# Fitting a minibinder to the *Pseudomonas aeruginosa* pilotin

A tryptophan, with its broad indole ring, sits on a strand of the type 3 secretion system pilotin of *Pseudomonas aeruginosa*. It shares this site with a methionine, tyrosines and arginines, so nonpolar surface lies alongside positive charge. The design to be fitted against it is a 68-residue minibinder. All structures and binding outcomes here are computed predictions, and none is measured in an experiment.

Target sequence: QPAPMSPKVTVGGSVGGVSLQARQAQLRLRLYAVVQGRMQTIAERRYRVSGLPLRYAFDLEVDRLEGEALYLRTELSWVGVAAVQASAWQQVAAGVDERVRLVRRDCFPNCTAARPEERSGND

Starting binder: QFSFLPDEKDYIVLGMDGIIYSDDDYPFVKVWVYDLKTGKTKKLIEPVEKENLPEVEKYLEYFKKLKQ

This is the structural model for those sequences.
């Protein structure tokens, strides 16, 4: 493989923290950077899984990172059900094994697609 | 108390710099905090549930007035 390549780094690790109870689920991972004062999606991965933990990876060109802080949003939903059941948000770095621990919504595992005006005044 | 901050007891909020939106329309708040574990000031970017946006707007106005 003599072809020259731009330098690359990996943001990766594992996703866990909830039991899927052998249900088919979809994980959506979005990697963000702050670019010119805006939160930009720079990469996305989707996985269909029936168990955790899941190993994930983003291979990124170093030049495109430019020293920006990176953030990872992870969302779990059941196959056939649009509503997010559990999620996580965290700052991440390349070259670090970044473990994602999903946090269940209060409605887990029975979250439904809720309208925005659903019950205010929580907590 | 700041419902949008995870583990609030690790931080003292010094200010809020505003709300930014991602390219997929999720709102985030930029907060300036003192990190009690490290003893240093840093900026955090945290997601905001839409029902909490009015609360965040009030805090933004409050911190703006303190700087005057």
């Amino acid at each position: 493989q003599p072809a020259p390549m731009s330098p690359k780094v990996t943001v990766g690790g594992s996703v866990g923290g909830v039991s899927l109870q052998a249900r088919q689920a979809q994980l959506r991972l979005r990697l963000y950077a702050v670019v010119q004062g805006r939160m930009q999606t720079i990469a996305e991965r989707r996985y269909r899984v029936s168990g955790l933990p899941l190993r994930y990876a983003f291979d990124l060109e170093v030049d495109r990172l430019e020293g920006e802080a990176l953030y990872l949003r992870t969302e779990l939903s059941w196959v056939g059900v649009a509503a997010v059941q559990a999620s996580a948000w965290q700052q991440v770095a390349a070259g670090v094994d970044e473990r994602v621990r999903l946090v269940r919504r209060d409605c887990f595992p029975n979250c439904t697609a809720a309208r925005p005006e659903e019950r205010s005044g929580n907590d | 108390q700041f419902s949008f901050l995870p583990d609030e007891k690790d931080y003292i909020v010094l200010g809020m710099d505003g709300i930014i939106y991602s390219d997929d329309d999720y709102p985030f708040v930029k907060v300036w905090v003192y990190d009690l574990k490290t003893g240093k000031t840093k900026k955090l970017i945290e997601p905001v549930e839409k029902e909490n946006l009015p609360e965040v707007e009030k805090y933004l106005e409050y911190f703006k007035k303190l700087k005057q």

Each step changes the parent, meaning the best design so far, and is judged against it.

## Step 1: Y26E and E46R

When Y26E and E46R are introduced, the predicted complex is tighter. The starting binder has no reliable placement on the target, but this variant finds one. Glu26, on the binder's second strand, forms salt bridges with the target's Arg30 and Arg73, while Arg46, on the third strand, lies against the target's Trp89. A carboxylate suits basic neighbors, and arginine pairs well with an aromatic ring, so either change could be responsible. Both are carried forward.

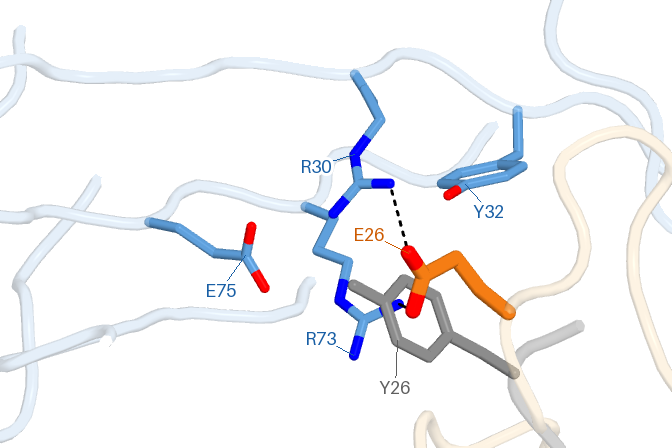
Y26E, with the old side chain in gray, the new one in orange, and the target's Arg30, Tyr32, Arg73 and Glu75 in blue. In every panel, a dashed line is a polar contact in that particular model; only those that persist from model to model count as bonds in the text.

## Step 2: I19L

The effect of I19L on predicted binding is strongly positive. Neither isoleucine nor leucine at this first-strand position keeps contact with the target, so the effect appears indirect. The binder shifts: its backbone hydrogen bond to the target's Met39 passes from Asp23 to Tyr21, and Asp23 now forms a salt bridge with the target's Arg38. The contacts do not show why leucine favors this arrangement. Leu19 joins the parent.

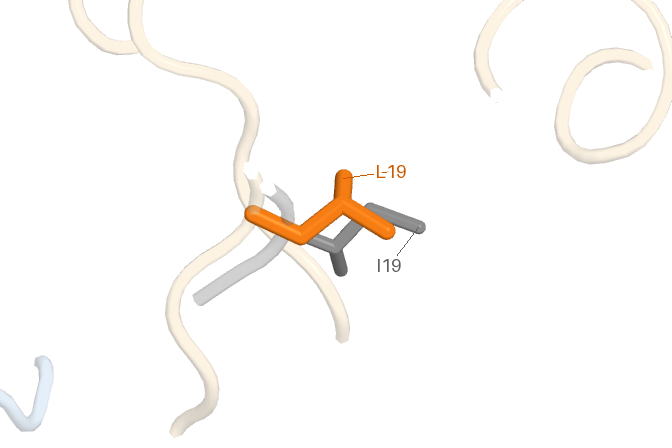
I19L, with the old binder laid onto the new pose and no target residue near enough to draw.

## Step 3: S22I and K30N

With S22I and K30N, predicted affinity worsens sharply. In the parent, Ser22 on the first strand only grazes the target's Met39, and Lys30 on the second makes no lasting contact. The variant cannot be placed with confidence, a loss that those sparse contacts do not explain. The parent stands.

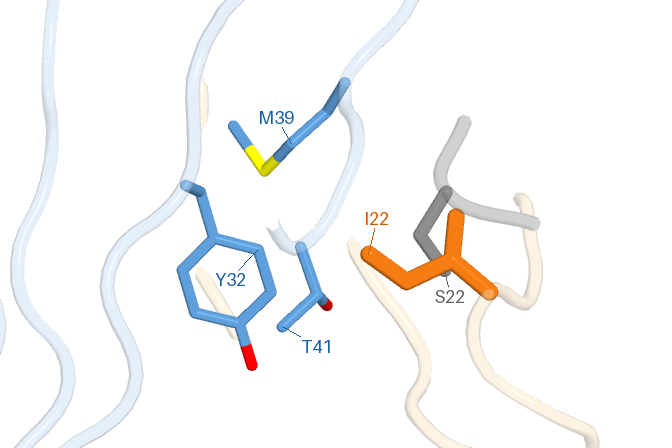
S22I, shown with the target's Tyr32, Met39 and Thr41.

## Step 4: I20Y and Y21D

Following I20Y and Y21D, the modelled complex shows greatly impaired binding. On the first strand, Ile20 rests on the target's Met39, and Tyr20 reaches its Val34 as well. Asp21 keeps the backbone bond to Met39 and adds a salt bridge to the target's Arg38. Although the binder's Lys50 leaves the target's Glu117, the contacts hardly explain so large a decline. Added contacts do not guarantee a better design, and neither change is kept.

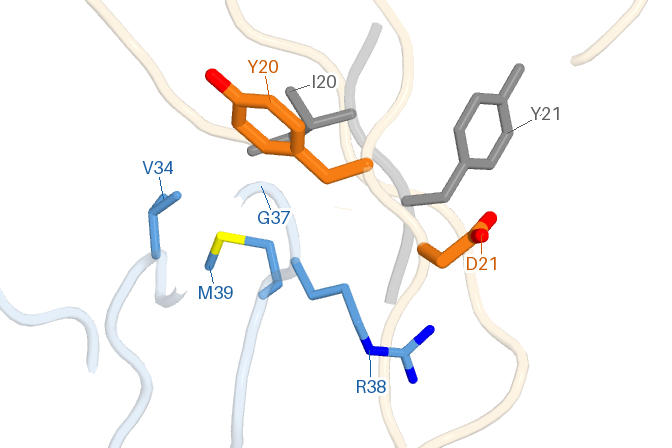
I20Y and Y21D, shown with the target's Val34, Gly37, Arg38 and Met39.

## Step 5: S22D and E26N

In a word, the prediction for S22D with E26N is worse. Asp22 sits more fully on the target's Met39 than serine does and makes a backbone hydrogen bond with its Arg38. Neutral Asn26, however, gives up the salt bridge from Glu26 to the target's Arg73. The lost charge pair plausibly outweighs the gains, though the changes are not tested separately. The parent is retained.

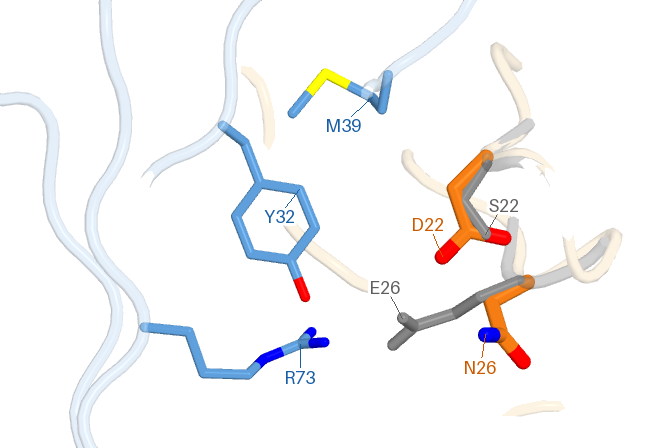
S22D and E26N, shown with the target's Tyr32, Met39 and Arg73.

## Step 6: F28Y and I45L

The affinity of the variant with F28Y and I45L is expected to sink far below the parent's. Phe28, on the second strand, lies against the target's Met39 and Trp89. Ile45, on the third, touches the target's Met39 and Tyr71 and makes a backbone hydrogen bond with Trp89. The variant has no dependable pose. An added hydroxyl may fit this nonpolar patch poorly, or leucine may support the strand less well than a β-branched residue. Both changes are dropped.

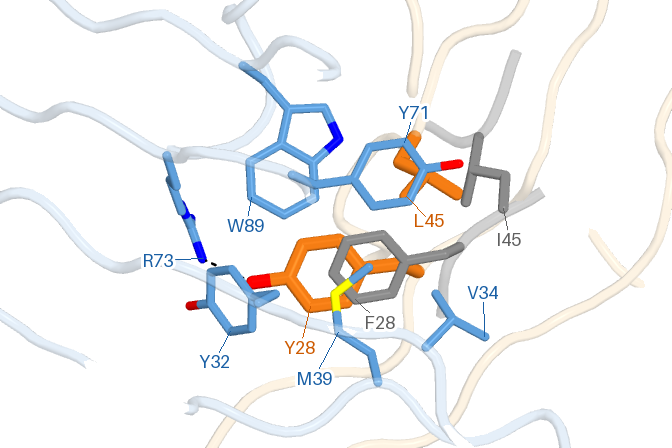
F28Y and I45L, shown with the target's Tyr32, Val34, Met39, Tyr71, Arg73 and Trp89.

## Step 7: P47Y

When P47Y is introduced, the computed complex is much weaker. Pro47, in a binder loop, rests on the target's Trp89, whereas the tyrosine variant finds no convincing placement. Here a single change is responsible. Proline restrains the backbone and stacks well on aromatic rings, and the bulkier tyrosine may disturb either role. Pro47 stays.

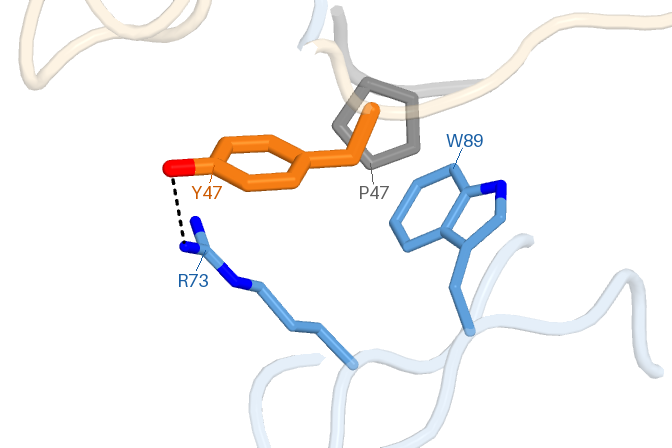
P47Y, shown with the target's Arg73 and Trp89.

## Step 8: E26W and K50H

The effect of E26W and K50H on predicted binding is strongly negative. In the parent, Glu26 pairs with the target's Arg73, and the loop residue Lys50 touches the target's Glu117. The variant's placement is uncertain. As in step 5, losing the negative charge at position 26 is a plausible cause, but His50 may contribute. Neither change is kept.

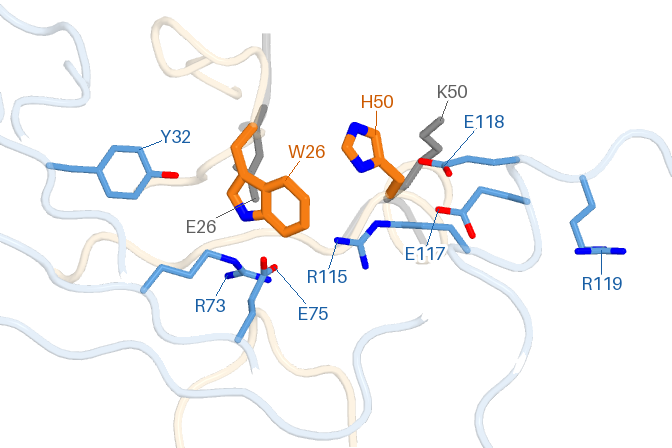
E26W and K50H, shown with target residues including Tyr32, Arg73, Glu75 and Glu117.

## Step 9: I45V and E51W

With I45V and E51W, predicted affinity improves. Valine is smaller than isoleucine but still β-branched, and it preserves the contacts with the target's Met39, Tyr71 and Trp89. Binder loop position 51 has no persistent contact before or after. Elsewhere, Ile20 settles against the target's Val34, Gly37 and Arg38, while Lys50 leaves the target's Glu117. The smaller valine may allow this adjustment, although an indirect effect of Trp51 is also possible. Both changes enter the parent.

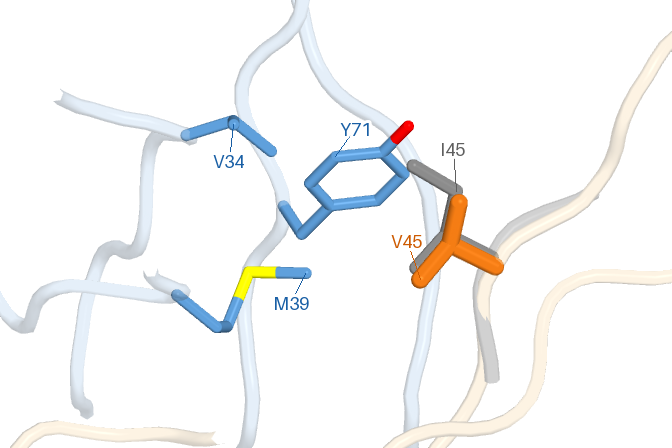
I45V, shown with the target's Val34, Met39 and Tyr71.

## Step 10: I20Y and Y21P

Following I20Y and Y21P, predicted binding is severely impaired. The parent's Ile20 fits against the target's Val34, Gly37 and Arg38, and its Tyr21 bonds backbone to backbone with the target's Met39. The variant has no trustworthy pose. Proline lacks an amide hydrogen and tends to disrupt strand pairing, but Tyr20, shared with step 4, is also suspect. The parent stands.

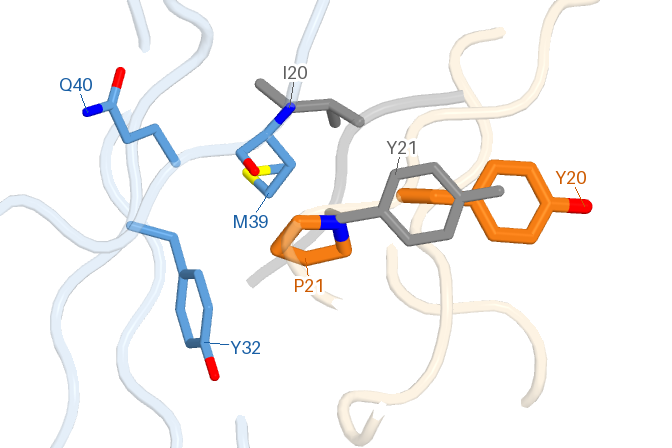
I20Y and Y21P, with the old binder laid onto the new pose beside the target's Tyr32, Met39 and Gln40.

## Step 11: I20M and R46T

Put briefly, the prediction for I20M with R46T is far worse. Met20 retains the contacts of isoleucine and also reaches the target's Met39, but Thr46 only brushes the target's Trp89, where arginine lies against it. The binder also loses the salt bridge from Asp23 to Arg38 and loop contacts with the target's Pro116 and Ser87. Threonine may be too short to cover the indole, though its effect is not isolated. Both changes are dropped.

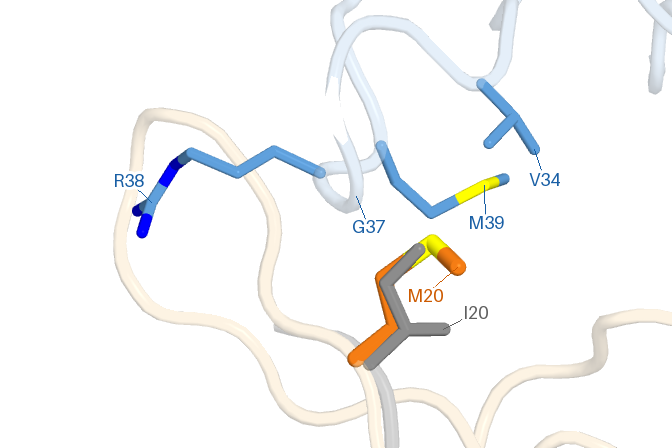
I20M, shown with the target's Val34, Gly37, Arg38 and Met39.

## Step 12: F28Y and V45L

The variant with F28Y and V45L is expected to fall well below the parent in affinity. Phe28 in this parent touches the target's Tyr32, Met39 and Trp89, and Val45 touches Met39 and Tyr71. Tyrosine and leucine again leave the binder without a reliable placement. This strengthens the case against the pair from step 6 without showing which member is at fault. The parent is retained.

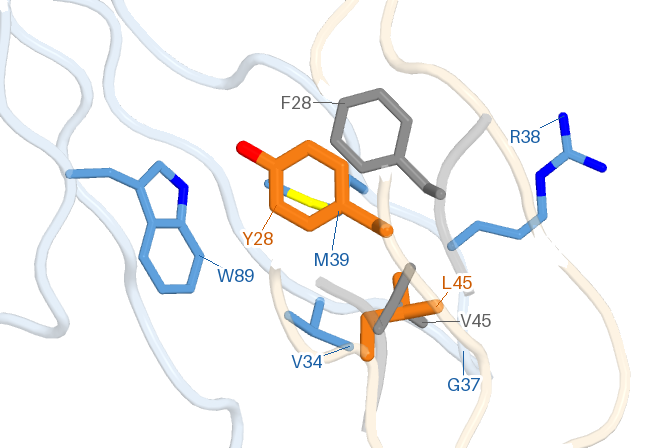
F28Y and V45L, with the old binder laid onto the new pose beside the target's Val34, Gly37, Arg38, Met39 and Trp89.

## Step 13: K30P and V45I

When K30P and V45I are introduced, the modelled complex is weaker. Binder position 30 has no lasting contact as either residue. Ile45 keeps the contacts of valine and adds a backbone hydrogen bond with the target's Tyr71, yet the binder shifts and Ile20 leaves the target's Val34, Gly37 and Arg38. This mirrors step 9 and suggests a preference for valine, although proline could also distort the second strand. Neither change is kept.

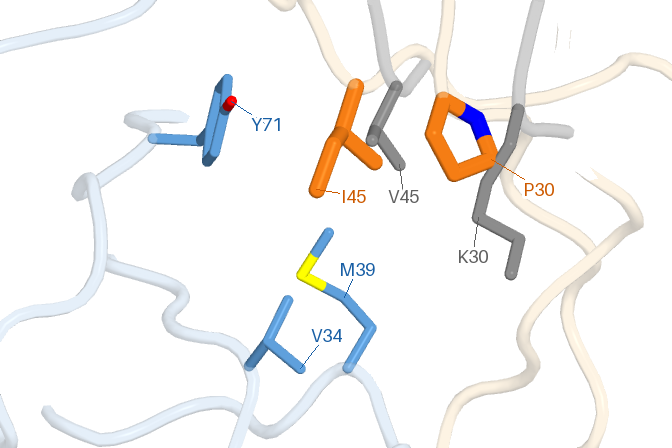
K30P and V45I, shown with the target's Val34, Met39 and Tyr71.

## Step 14: I20F and E49Y

The effect of I20F and E49Y on computed binding is negative. Phe20 rests on the target's Met39 instead of the patch that isoleucine occupies. In the binder's loop, Glu49 forms a salt bridge with the target's Arg73 and touches its Pro116, whereas uncharged Tyr49 merely lies against Arg73. The pose moves, and Tyr21 loses its backbone bond to Met39. Added bulk or lost charge could each account for the decline. The parent stands.

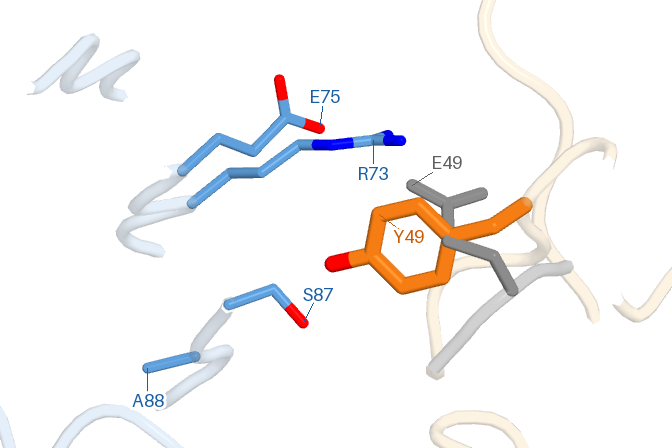
E49Y, with the old binder laid onto the new pose beside the target's Arg73, Glu75, Ser87 and Ala88.

## Step 15: R46W

With R46W, predicted affinity is roughly maintained. Tryptophan, like arginine, offers a large, flat group to the target's Trp89. The binder shifts, so that Trp51 reaches the target's Pro116 while Ile20 leaves the target's Gly37 and Arg38. Gains and losses appear to balance, and the parent keeps Arg46.

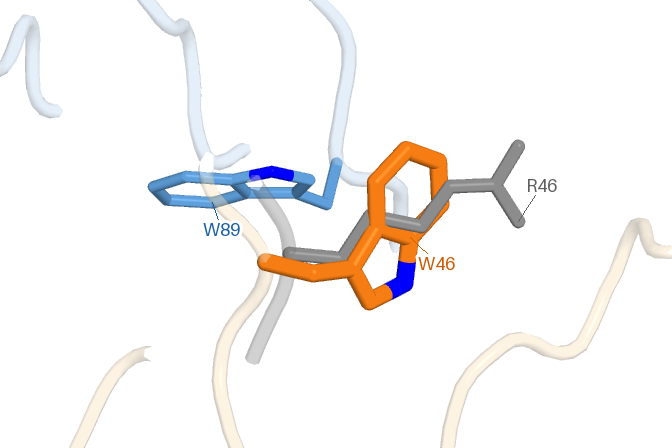
R46W, shown with the target's Trp89.

## The final design: I19L, Y26E, I45V, E46R and E51W

The best design is the one from step 9. It is predicted to bind far better than the starting binder, with moderate confidence in the modelled interface.

Final binder: QFSFLPDEKDYIVLGMDGLIYSDDDEPFVKVWVYDLKTGKTKKLVRPVEKWNLPEVEKYLEYFKKLKQ

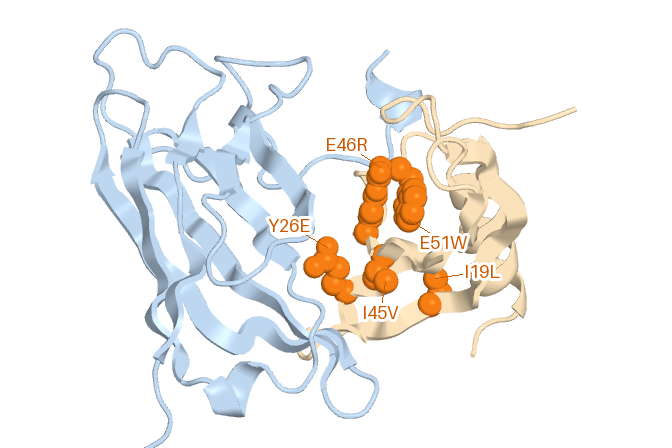
The final complex, with the target in pale blue, the binder in pale orange, and side chains that differ from the start as orange spheres.

## What this target wants from a binder

The predictions favor close packing around the target's Met39 and Trp89. The binder supplies it with phenylalanine at 28, a small β-branched residue at 45, a large side chain such as arginine or tryptophan at 46, and proline at 47. Its Lys50 extends this surface to the target's Ser87 and Ala88. Along the first strand, the favored arrangement has Ile20 against the target's Val34, Gly37 and Arg38, and the backbone of position 21 bonded to Met39, helped indirectly by leucine at 19.

Around this core, the predictions favor acidic side chains: Glu26 and Glu49 for the target's Arg73, and Asp23 and Asp25 for its Arg38.

The clearest change to avoid is tyrosine at 47. On the evidence of paired changes only, the predictions also disfavor uncharged residues at 26 or 49, aromatic residues at 20, threonine at 46, proline at strand positions 21 or 30, Ile22 with Asn30, and Tyr28 with Leu45.